# Antibody binding to a RelE/ParE family toxin

The target is a bacterial toxin of the RelE/ParE family, part of a type II toxin-antitoxin system. The binder is an antibody Fv, numbered sequentially along each chain.

Target sequence: MSARVRITPEAEADIQEAYVWYQQARRGLGSQFLDVVQGTLSQVAGHPQAFAVVHGGIRRALLLRFPYGIFYVLDGEDVAVLGCFHARRDPTVWKVRGQRYTET

Starting design: VH: QVQLKQSGPGLVQPSQSLSITCTVSGFSLLMASIHWVRQSPGKGLEWLGVIFNKGDAEYNTPFTSRLSINKDNSKSQVFFKMNSLQSNDTAIYYCARTFFYELGELSYWGQGTLVTVSA VL: DILLTQSPVILSVSPGERVSFSCRASQSVRNYVHWYQQRTNGSPRLLIKYASQLASGIPSRFSGSGSGTDFTLSINSVESEDIADYYCQQDYKSPLTFGAGTKLELK

Structure prediction before any mutation:
Amino acid sequence: MSARVRITPEAEADIQEAYVWYQQARRGLGSQFLDVVQGTLSQVAGHPQAFAVVHGGIRRALLLRFPYGIFYVLDGEDVAVLGCFHARRDPTVWKVRGQRYTET
Amino acid sequence: QVQLKQSGPGLVQPSQSLSITCTVSGFSLLMASIHWVRQSPGKGLEWLGVIFNKGDAEYNTPFTSRLSINKDNSKSQVFFKMNSLQSNDTAIYYCARTFFYELGELSYWGQGTLVTVSA
Amino acid sequence: DILLTQSPVILSVSPGERVSFSCRASQSVRNYVHWYQQRTNGSPRLLIKYASQLASGIPSRFSGSGSGTDFTLSINSVESEDIADYYCQQDYKSPLTFGAGTKLELK
């Protein structure tokens, strides 16, 4: 069946930061962003290996309609979401999180 | 910082209703599910139900007929109402939070509301 | 409902000793077990999530292990502030269920 998705504290903060930014830009836009995040997480849960590896086991699922990606790793039967970043963000940020996650 | 603060009555007469408000700060209720758990000497920690980020609720089977959980996202408030209280409903009632995609990892808890149902 | 059985009911130890808490599930819950500490007059506090992951802000003397039906919480060197009740909880299936708890006390 579908994989259980776990959200790291860093990924939770990323999603909250983006939500606040979009909601301040236009009322209701933050809620649309969260709907797309939730839909993307559901796709990852159903098909954890369907999204491309972008570095060292880290996979990226791009959001529809928003210039963000969900960055995650496979962790046994589960998925660990490492972050949610703008597509033009410096990759060093999510690469470091991937390293830290494996070391814990 | 993430906080859940509870208000509501301490002493309730038999057959009366219990109402508790959980006011949250440091996060949006659109990004969270809020669970309700009570603790009593006889039954320990008992899960009562949850209201999800989208506003739908799920209740533990014994409570479906008398428990209602609602929220107001704009006020950052979750409302717990349970009807027809009896003495065995005496317990400490907690609200607790998960991130909206998690199921029951209860990372933050309110301070608890002691509810005593007089005999 | 999934029954969680904690043992023993009470653990009495001296400061500095290692202690382990047992939680057994009535059916497999994979690694979907969380552990909570509750001090007298306090709210539950998340210690360990998903059987073995240390929660944010929790001292490294706490650890968890197990999968399936058998789970263990350990404190490798008990401190006086660790005097509390300890509960396991599963979120593999609704309804969420908790163990009856294990009380940790000092000799």

The site spans a strand carrying V5, R6 and I7, a helical stretch including E12, I15, Q16 and Y19, and another running from S31 through L34, D35 and Q38 to S42. Target loop residues R4 and E77 and strand residue D78 lie on the light-chain side.

All structures and binding changes here come from computation and would need testing in the laboratory. Each candidate is built on the current lead, initially the starting design, and compared with it.

## The helical face around Q38 and Y19

The first candidate combines heavy-chain N53Y+F100L with light-chain Y32Q. N53 hydrogen-bonds to target Q38, F100 packs against the same residue, and Y32 lies against target R4 while hydrogen-bonding to D78. Predicted affinity falls sharply. No reliable binding arrangement emerges, so the loss cannot be traced to any one mutation.

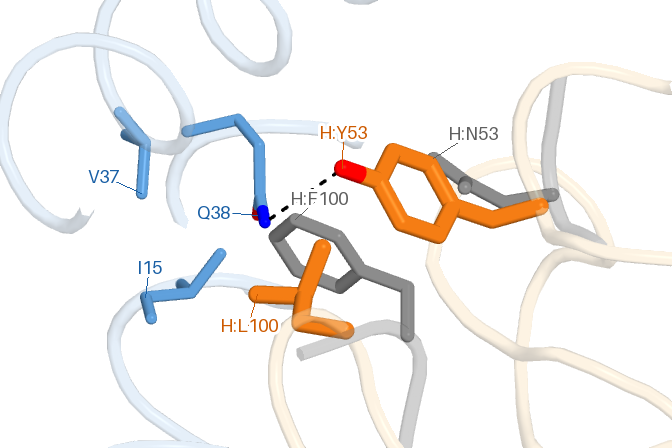
Heavy-chain N53Y+F100L near target I15, V37 and Q38, with old side chains gray, new ones orange and target residues blue. Only one of the repeated predictions is pictured each time, with dashes for its possible hydrogen bonds; the text follows the consensus of the predictions, so the two can differ.

Heavy-chain S28P replaces a CDR-H1 serine that rests against target Y19. This candidate is predicted to bind more tightly and becomes the current lead. The proline touches both Q16 and Y19, while heavy-chain F27 gains contact with Q16 and F100 with L34. Its ring probably adds packing surface and steadies the loop against the helix.

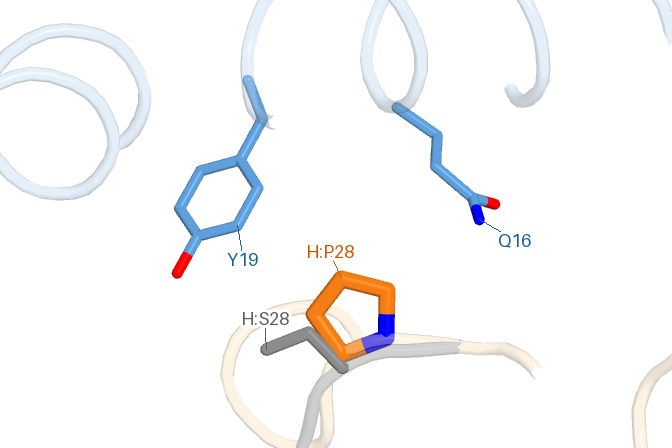
Heavy-chain S28P beside target Q16 and Y19.

Next, heavy-chain F100N is paired with light-chain D91W. F100 covers target L34 and Q38, and D91 holds R4 through a salt bridge and a backbone hydrogen bond. The pair is predicted to bind far more weakly, and its placement on the target is uncertain. Lost hydrophobic packing or crowding by tryptophan could each be responsible.

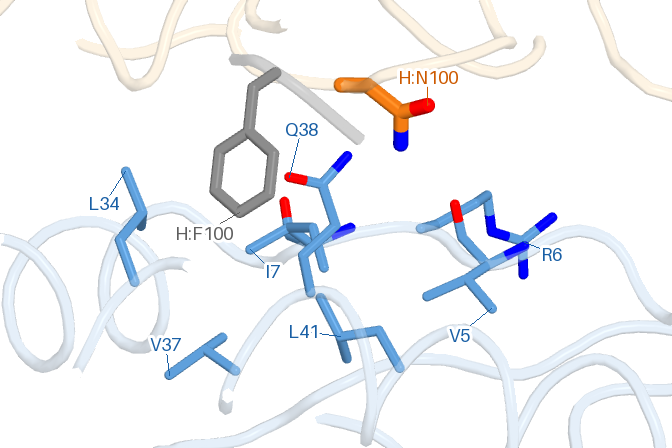
Heavy-chain F100N, laid onto the earlier pose, near target L34, V37, Q38 and L41.

Heavy-chain N53R+F99N comes with light-chain Y32R. In the lead, N53 only grazes target Q38, F99 packs against I7, E12 and I15, and Y32 contacts R4 and D78. Predicted affinity drops steeply. R53 touches L34, forms a salt bridge with D35 and hydrogen-bonds to Q38, but N99 hardly reaches E12 and R32 has no stable partner. The new polar contacts apparently cannot make up for two missing aromatic rings.

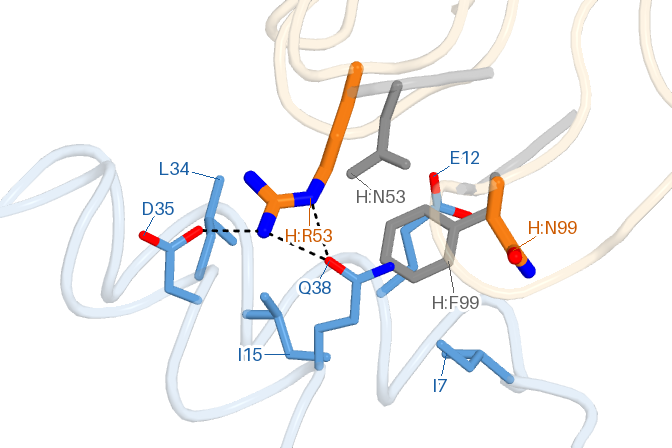
Heavy-chain N53R+F99N with target I7, E12, I15, L34, D35 and Q38.

## The R4 loop and the surface around E12

Light-chain Y32R on its own replaces the tyrosine that spans target R4 and D78. The result is a large fall in predicted affinity. The arginine still lies against R4, but now puts positive charge beside positive charge, as does light-chain R30. The hydrogen bond from position 32 to D78 and the light-chain D91 salt bridge to R4 both disappear. Repulsion likely compounds the loss of the ring.

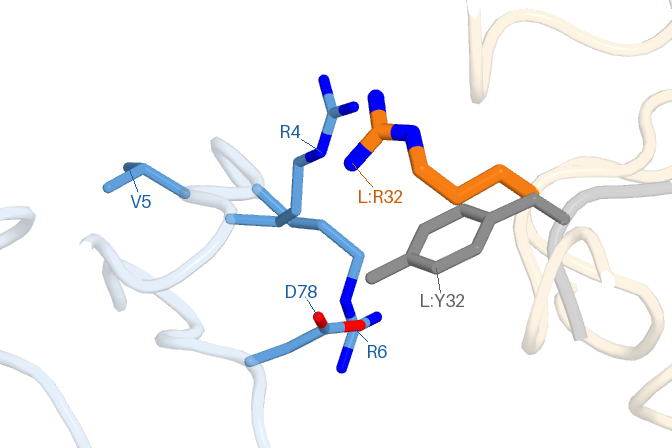
Light-chain Y32R near target R4, R6 and D78.

Heavy-chain R97Y changes the CDR-H3 arginine that forms a salt bridge with target E12. The candidate is predicted to bind much more weakly. Tyrosine makes no lasting contact, and the antibody shifts, with heavy-chain M31 leaving I15 and Q16. This suggests that the charge pair helps position the whole binder.

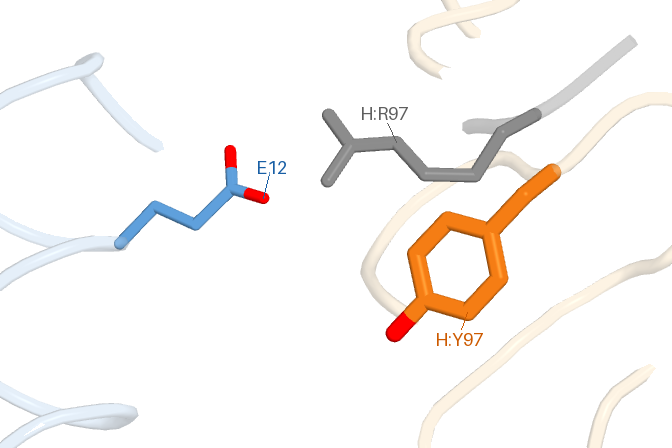
Heavy-chain R97Y beside target E12.

Heavy-chain F27H exchanges the ring that touches target Q16. Predicted affinity is essentially unchanged, and the lead keeps F27. Histidine makes the same contact, so a more polar ring seems adequate against this glutamine.

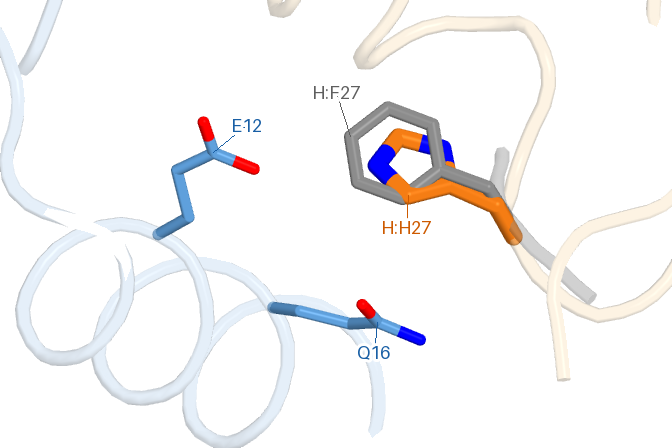
Heavy-chain F27H near target E12 and Q16.

With heavy-chain F99D, an acid takes the place of the ring that packs on target I7, E12 and I15. Predicted affinity falls a long way. Aspartate only brushes I7 and E12, and heavy-chain F27, M31 and Y101 each lose packing. A short, negative side chain is probably a poor match for two isoleucines and a glutamate.

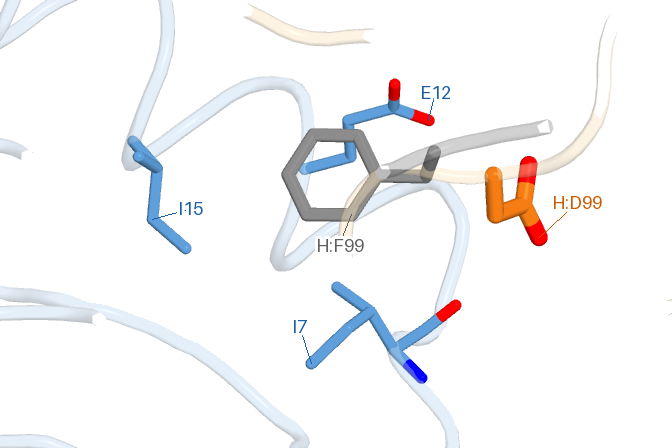
Heavy-chain F99D with target I7, E12 and I15.

Heavy-chain P28N plus light-chain Y32D alters the proline on target Q16 and Y19 and the tyrosine on R4 and D78. Much weaker binding is predicted. N28 hydrogen-bonds to Y19 but gives up Q16, while D32 forms a salt bridge with R4 but sits near the negative D78. With opposite target charges so close together, either charge at position 32 may meet repulsion, although P28N could share the blame here.

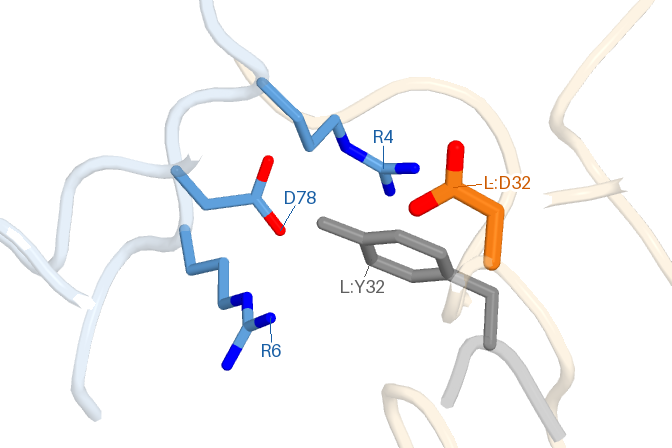
Light-chain Y32D near target R4, R6 and D78.

Heavy-chain F99Y is tried with light-chain Y50N. F99 contacts target I7, E12 and I15, and Y50 lies against R6. This candidate is predicted to bind more weakly. Y99 keeps I7 and E12 but loses I15, N50 scarcely reaches R6, and heavy-chain L103 leaves R4. Either the added hydroxyl or the smaller side chain at position 50 may loosen the fit.

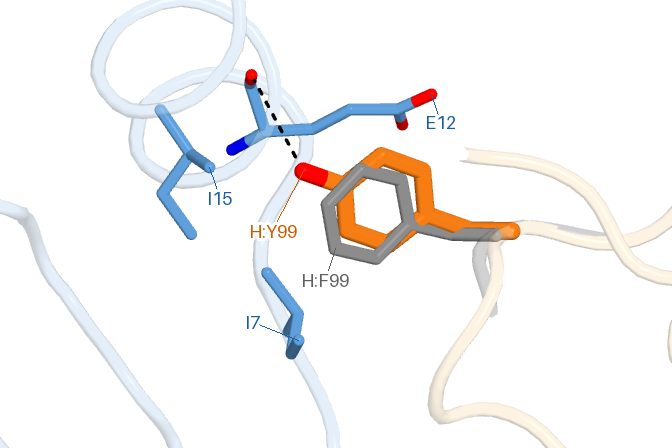
Heavy-chain F99Y with target I7, E12 and I15.

## CDR-H1 and the edges of the site

Heavy-chain L30E accompanies light-chain D91S. L30 makes only glancing contact with target Y19, S31 and L34, whereas D91 has its salt bridge and backbone hydrogen bond to R4. Predicted affinity rises, and both mutations enter the lead. E30 packs against Y19 and hydrogen-bonds to the hydroxyl-bearing Y19 and S31, which plausibly explains the gain, though it is not tested alone. S91 barely contacts R4, and heavy-chain Y101 loses its hold on V5 and S42, so the D91 salt bridge, at least, appears dispensable in this setting.

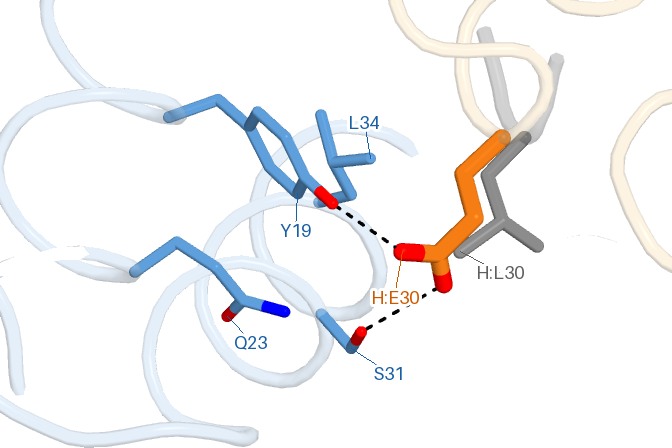
Heavy-chain L30E near target Y19, S31 and L34.

In heavy-chain S33N+E102D+E105Y, the original S33 has no regular target contact. E102 packs on target I7 and hydrogen-bonds to its backbone, and both E102 and E105 sit near the negative E12. The combination is predicted to bind more tightly and takes over as the current lead. N33 remains out of contact, D102 just brushes I7, and Y105 lightly touches I7 and E12. Heavy-chain K54 regains its salt bridge to D35, and Y101 returns to V5. Relief of repulsion near E12 is a likely reason, though the three contributions cannot be separated.

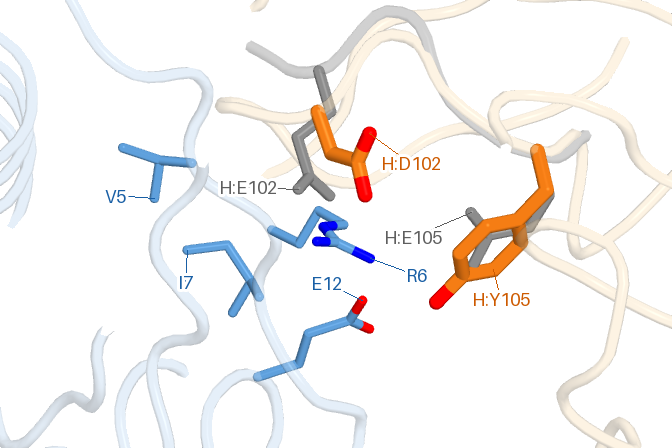
Heavy-chain E102D+E105Y near target R6, I7 and E12.

Light-chain N31K replaces an asparagine that only skims target R6. Predicted binding stays about level, and the mutation is not kept. Lysine finds no steady partner, while light-chain Y32 gains contact with R6 and R30 loses packing on E77. Position 31 seems to contribute little directly.

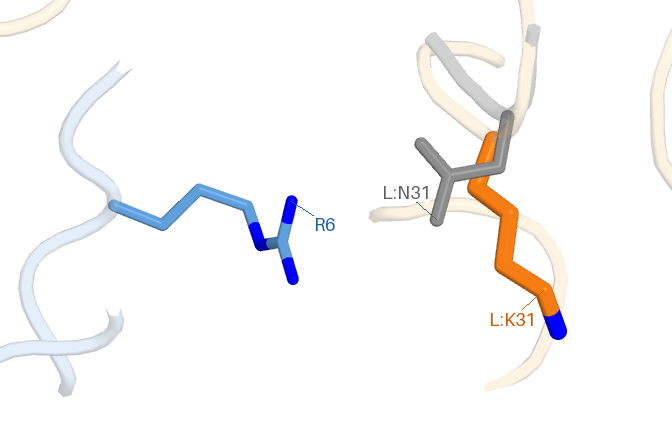
Light-chain N31K near target R6.

Heavy-chain M31R+Y105N replaces the methionine nestled among target I15, Q16, Y19 and L34, along with the tyrosine that grazes I7 and E12. Predicted affinity falls substantially. R31 keeps L34 and pairs with D35, but the antibody moves, heavy-chain E30 loses its hydrogen bonds, and N105 makes no stable contact. Arginine may be drawn away from the largely nonpolar patch that methionine fills.

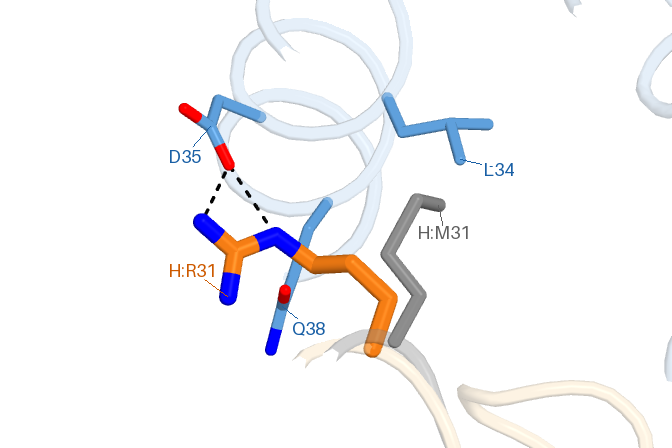
Heavy-chain M31R near target L34, D35 and Q38, with the old binder laid onto the new pose.

Heavy-chain Y105E with light-chain Y32S changes two tyrosines, the first lightly touching target I7 and E12, the second contacting R4 and D78. The candidate is predicted to bind more weakly. E105 returns negative charge to the vicinity of E12, and S32 hardly touches R4, although light-chain N31 picks up a hydrogen bond to D78. Both repulsion and lost ring packing may contribute.

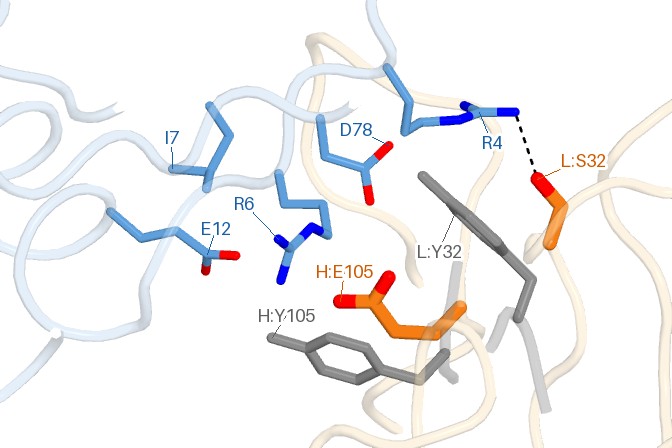
Heavy-chain Y105E and light-chain Y32S with target R4, R6, I7, E12 and D78.

Heavy-chain P28S+E30L+Y105E restores three starting residues. In the lead, P28 packs on target Q16 and Y19, E30 hydrogen-bonds to Y19 and S31, and Y105 brushes I7 and E12. Predicted affinity is far lower. S28 keeps only Y19, L30 makes marginal contact, heavy-chain F27 leaves Q16, and E105 again lies near E12. This supports the joint value of the three replaced residues.

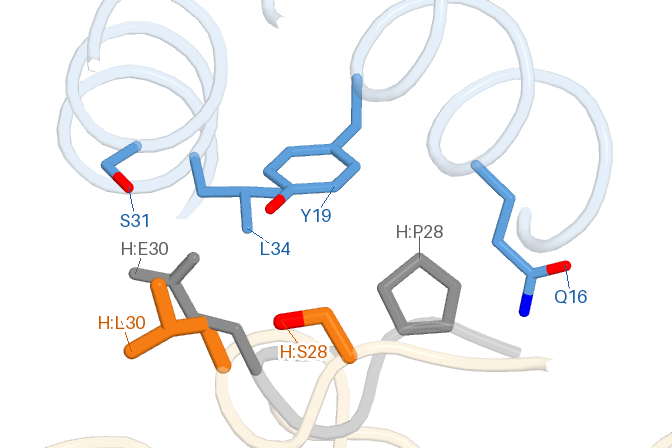
Heavy-chain P28S+E30L near target Q16, Y19, S31 and L34.

## The interface as a whole

The best design carries heavy-chain S28P+L30E+S33N+E102D+E105Y and light-chain D91S. It is predicted to bind much more tightly than the starting design, with a confidently modelled interface.

Final design: VH: QVQLKQSGPGLVQPSQSLSITCTVSGFPLEMANIHWVRQSPGKGLEWLGVIFNKGDAEYNTPFTSRLSINKDNSKSQVFFKMNSLQSNDTAIYYCARTFFYDLGYLSYWGQGTLVTVSA VL: DILLTQSPVILSVSPGERVSFSCRASQSVRNYVHWYQQRTNGSPRLLIKYASQLASGIPSRFSGSGSGTDFTLSINSVESEDIADYYCQQSYKSPLTFGAGTKLELK

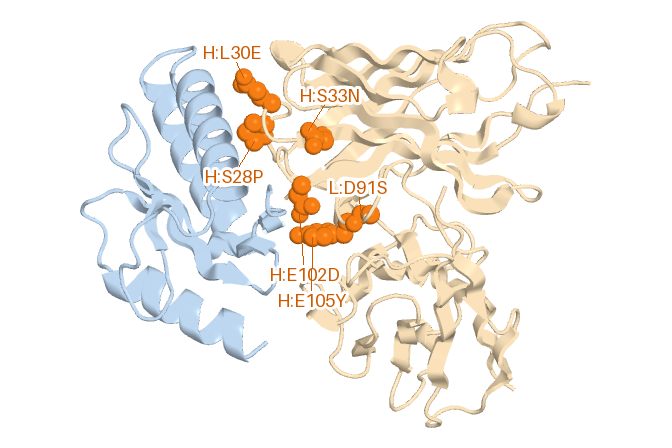
The final complex, with the target pale blue, the binder pale orange and side chains that differ from the start shown as orange spheres.

Along the target's Q16 and Y19 helix, the predictions favor proline at heavy-chain 28, a hydrogen-bond acceptor such as glutamate at 30 to reach Y19 and S31, and nonpolar methionine at 31. Either phenylalanine or histidine serves at 27. In CDR-H3, they favor arginine at 97 opposite E12 and phenylalanine at 99 against I7 and I15. Heavy-chain F100 and Y101 cover the region around target Q38 and K54 pairs with D35, though none is tested in isolation. On the light chain, tyrosine at 32 suits R4 and D78, with Y50 against R6 and R30 pairing with E77 and D78.

The predictions argue against extra acidic side chains near target E12, charge at light-chain 32, and small polar replacements for the contacting aromatic rings. A new salt bridge does not rescue any candidate that also gives up established packing.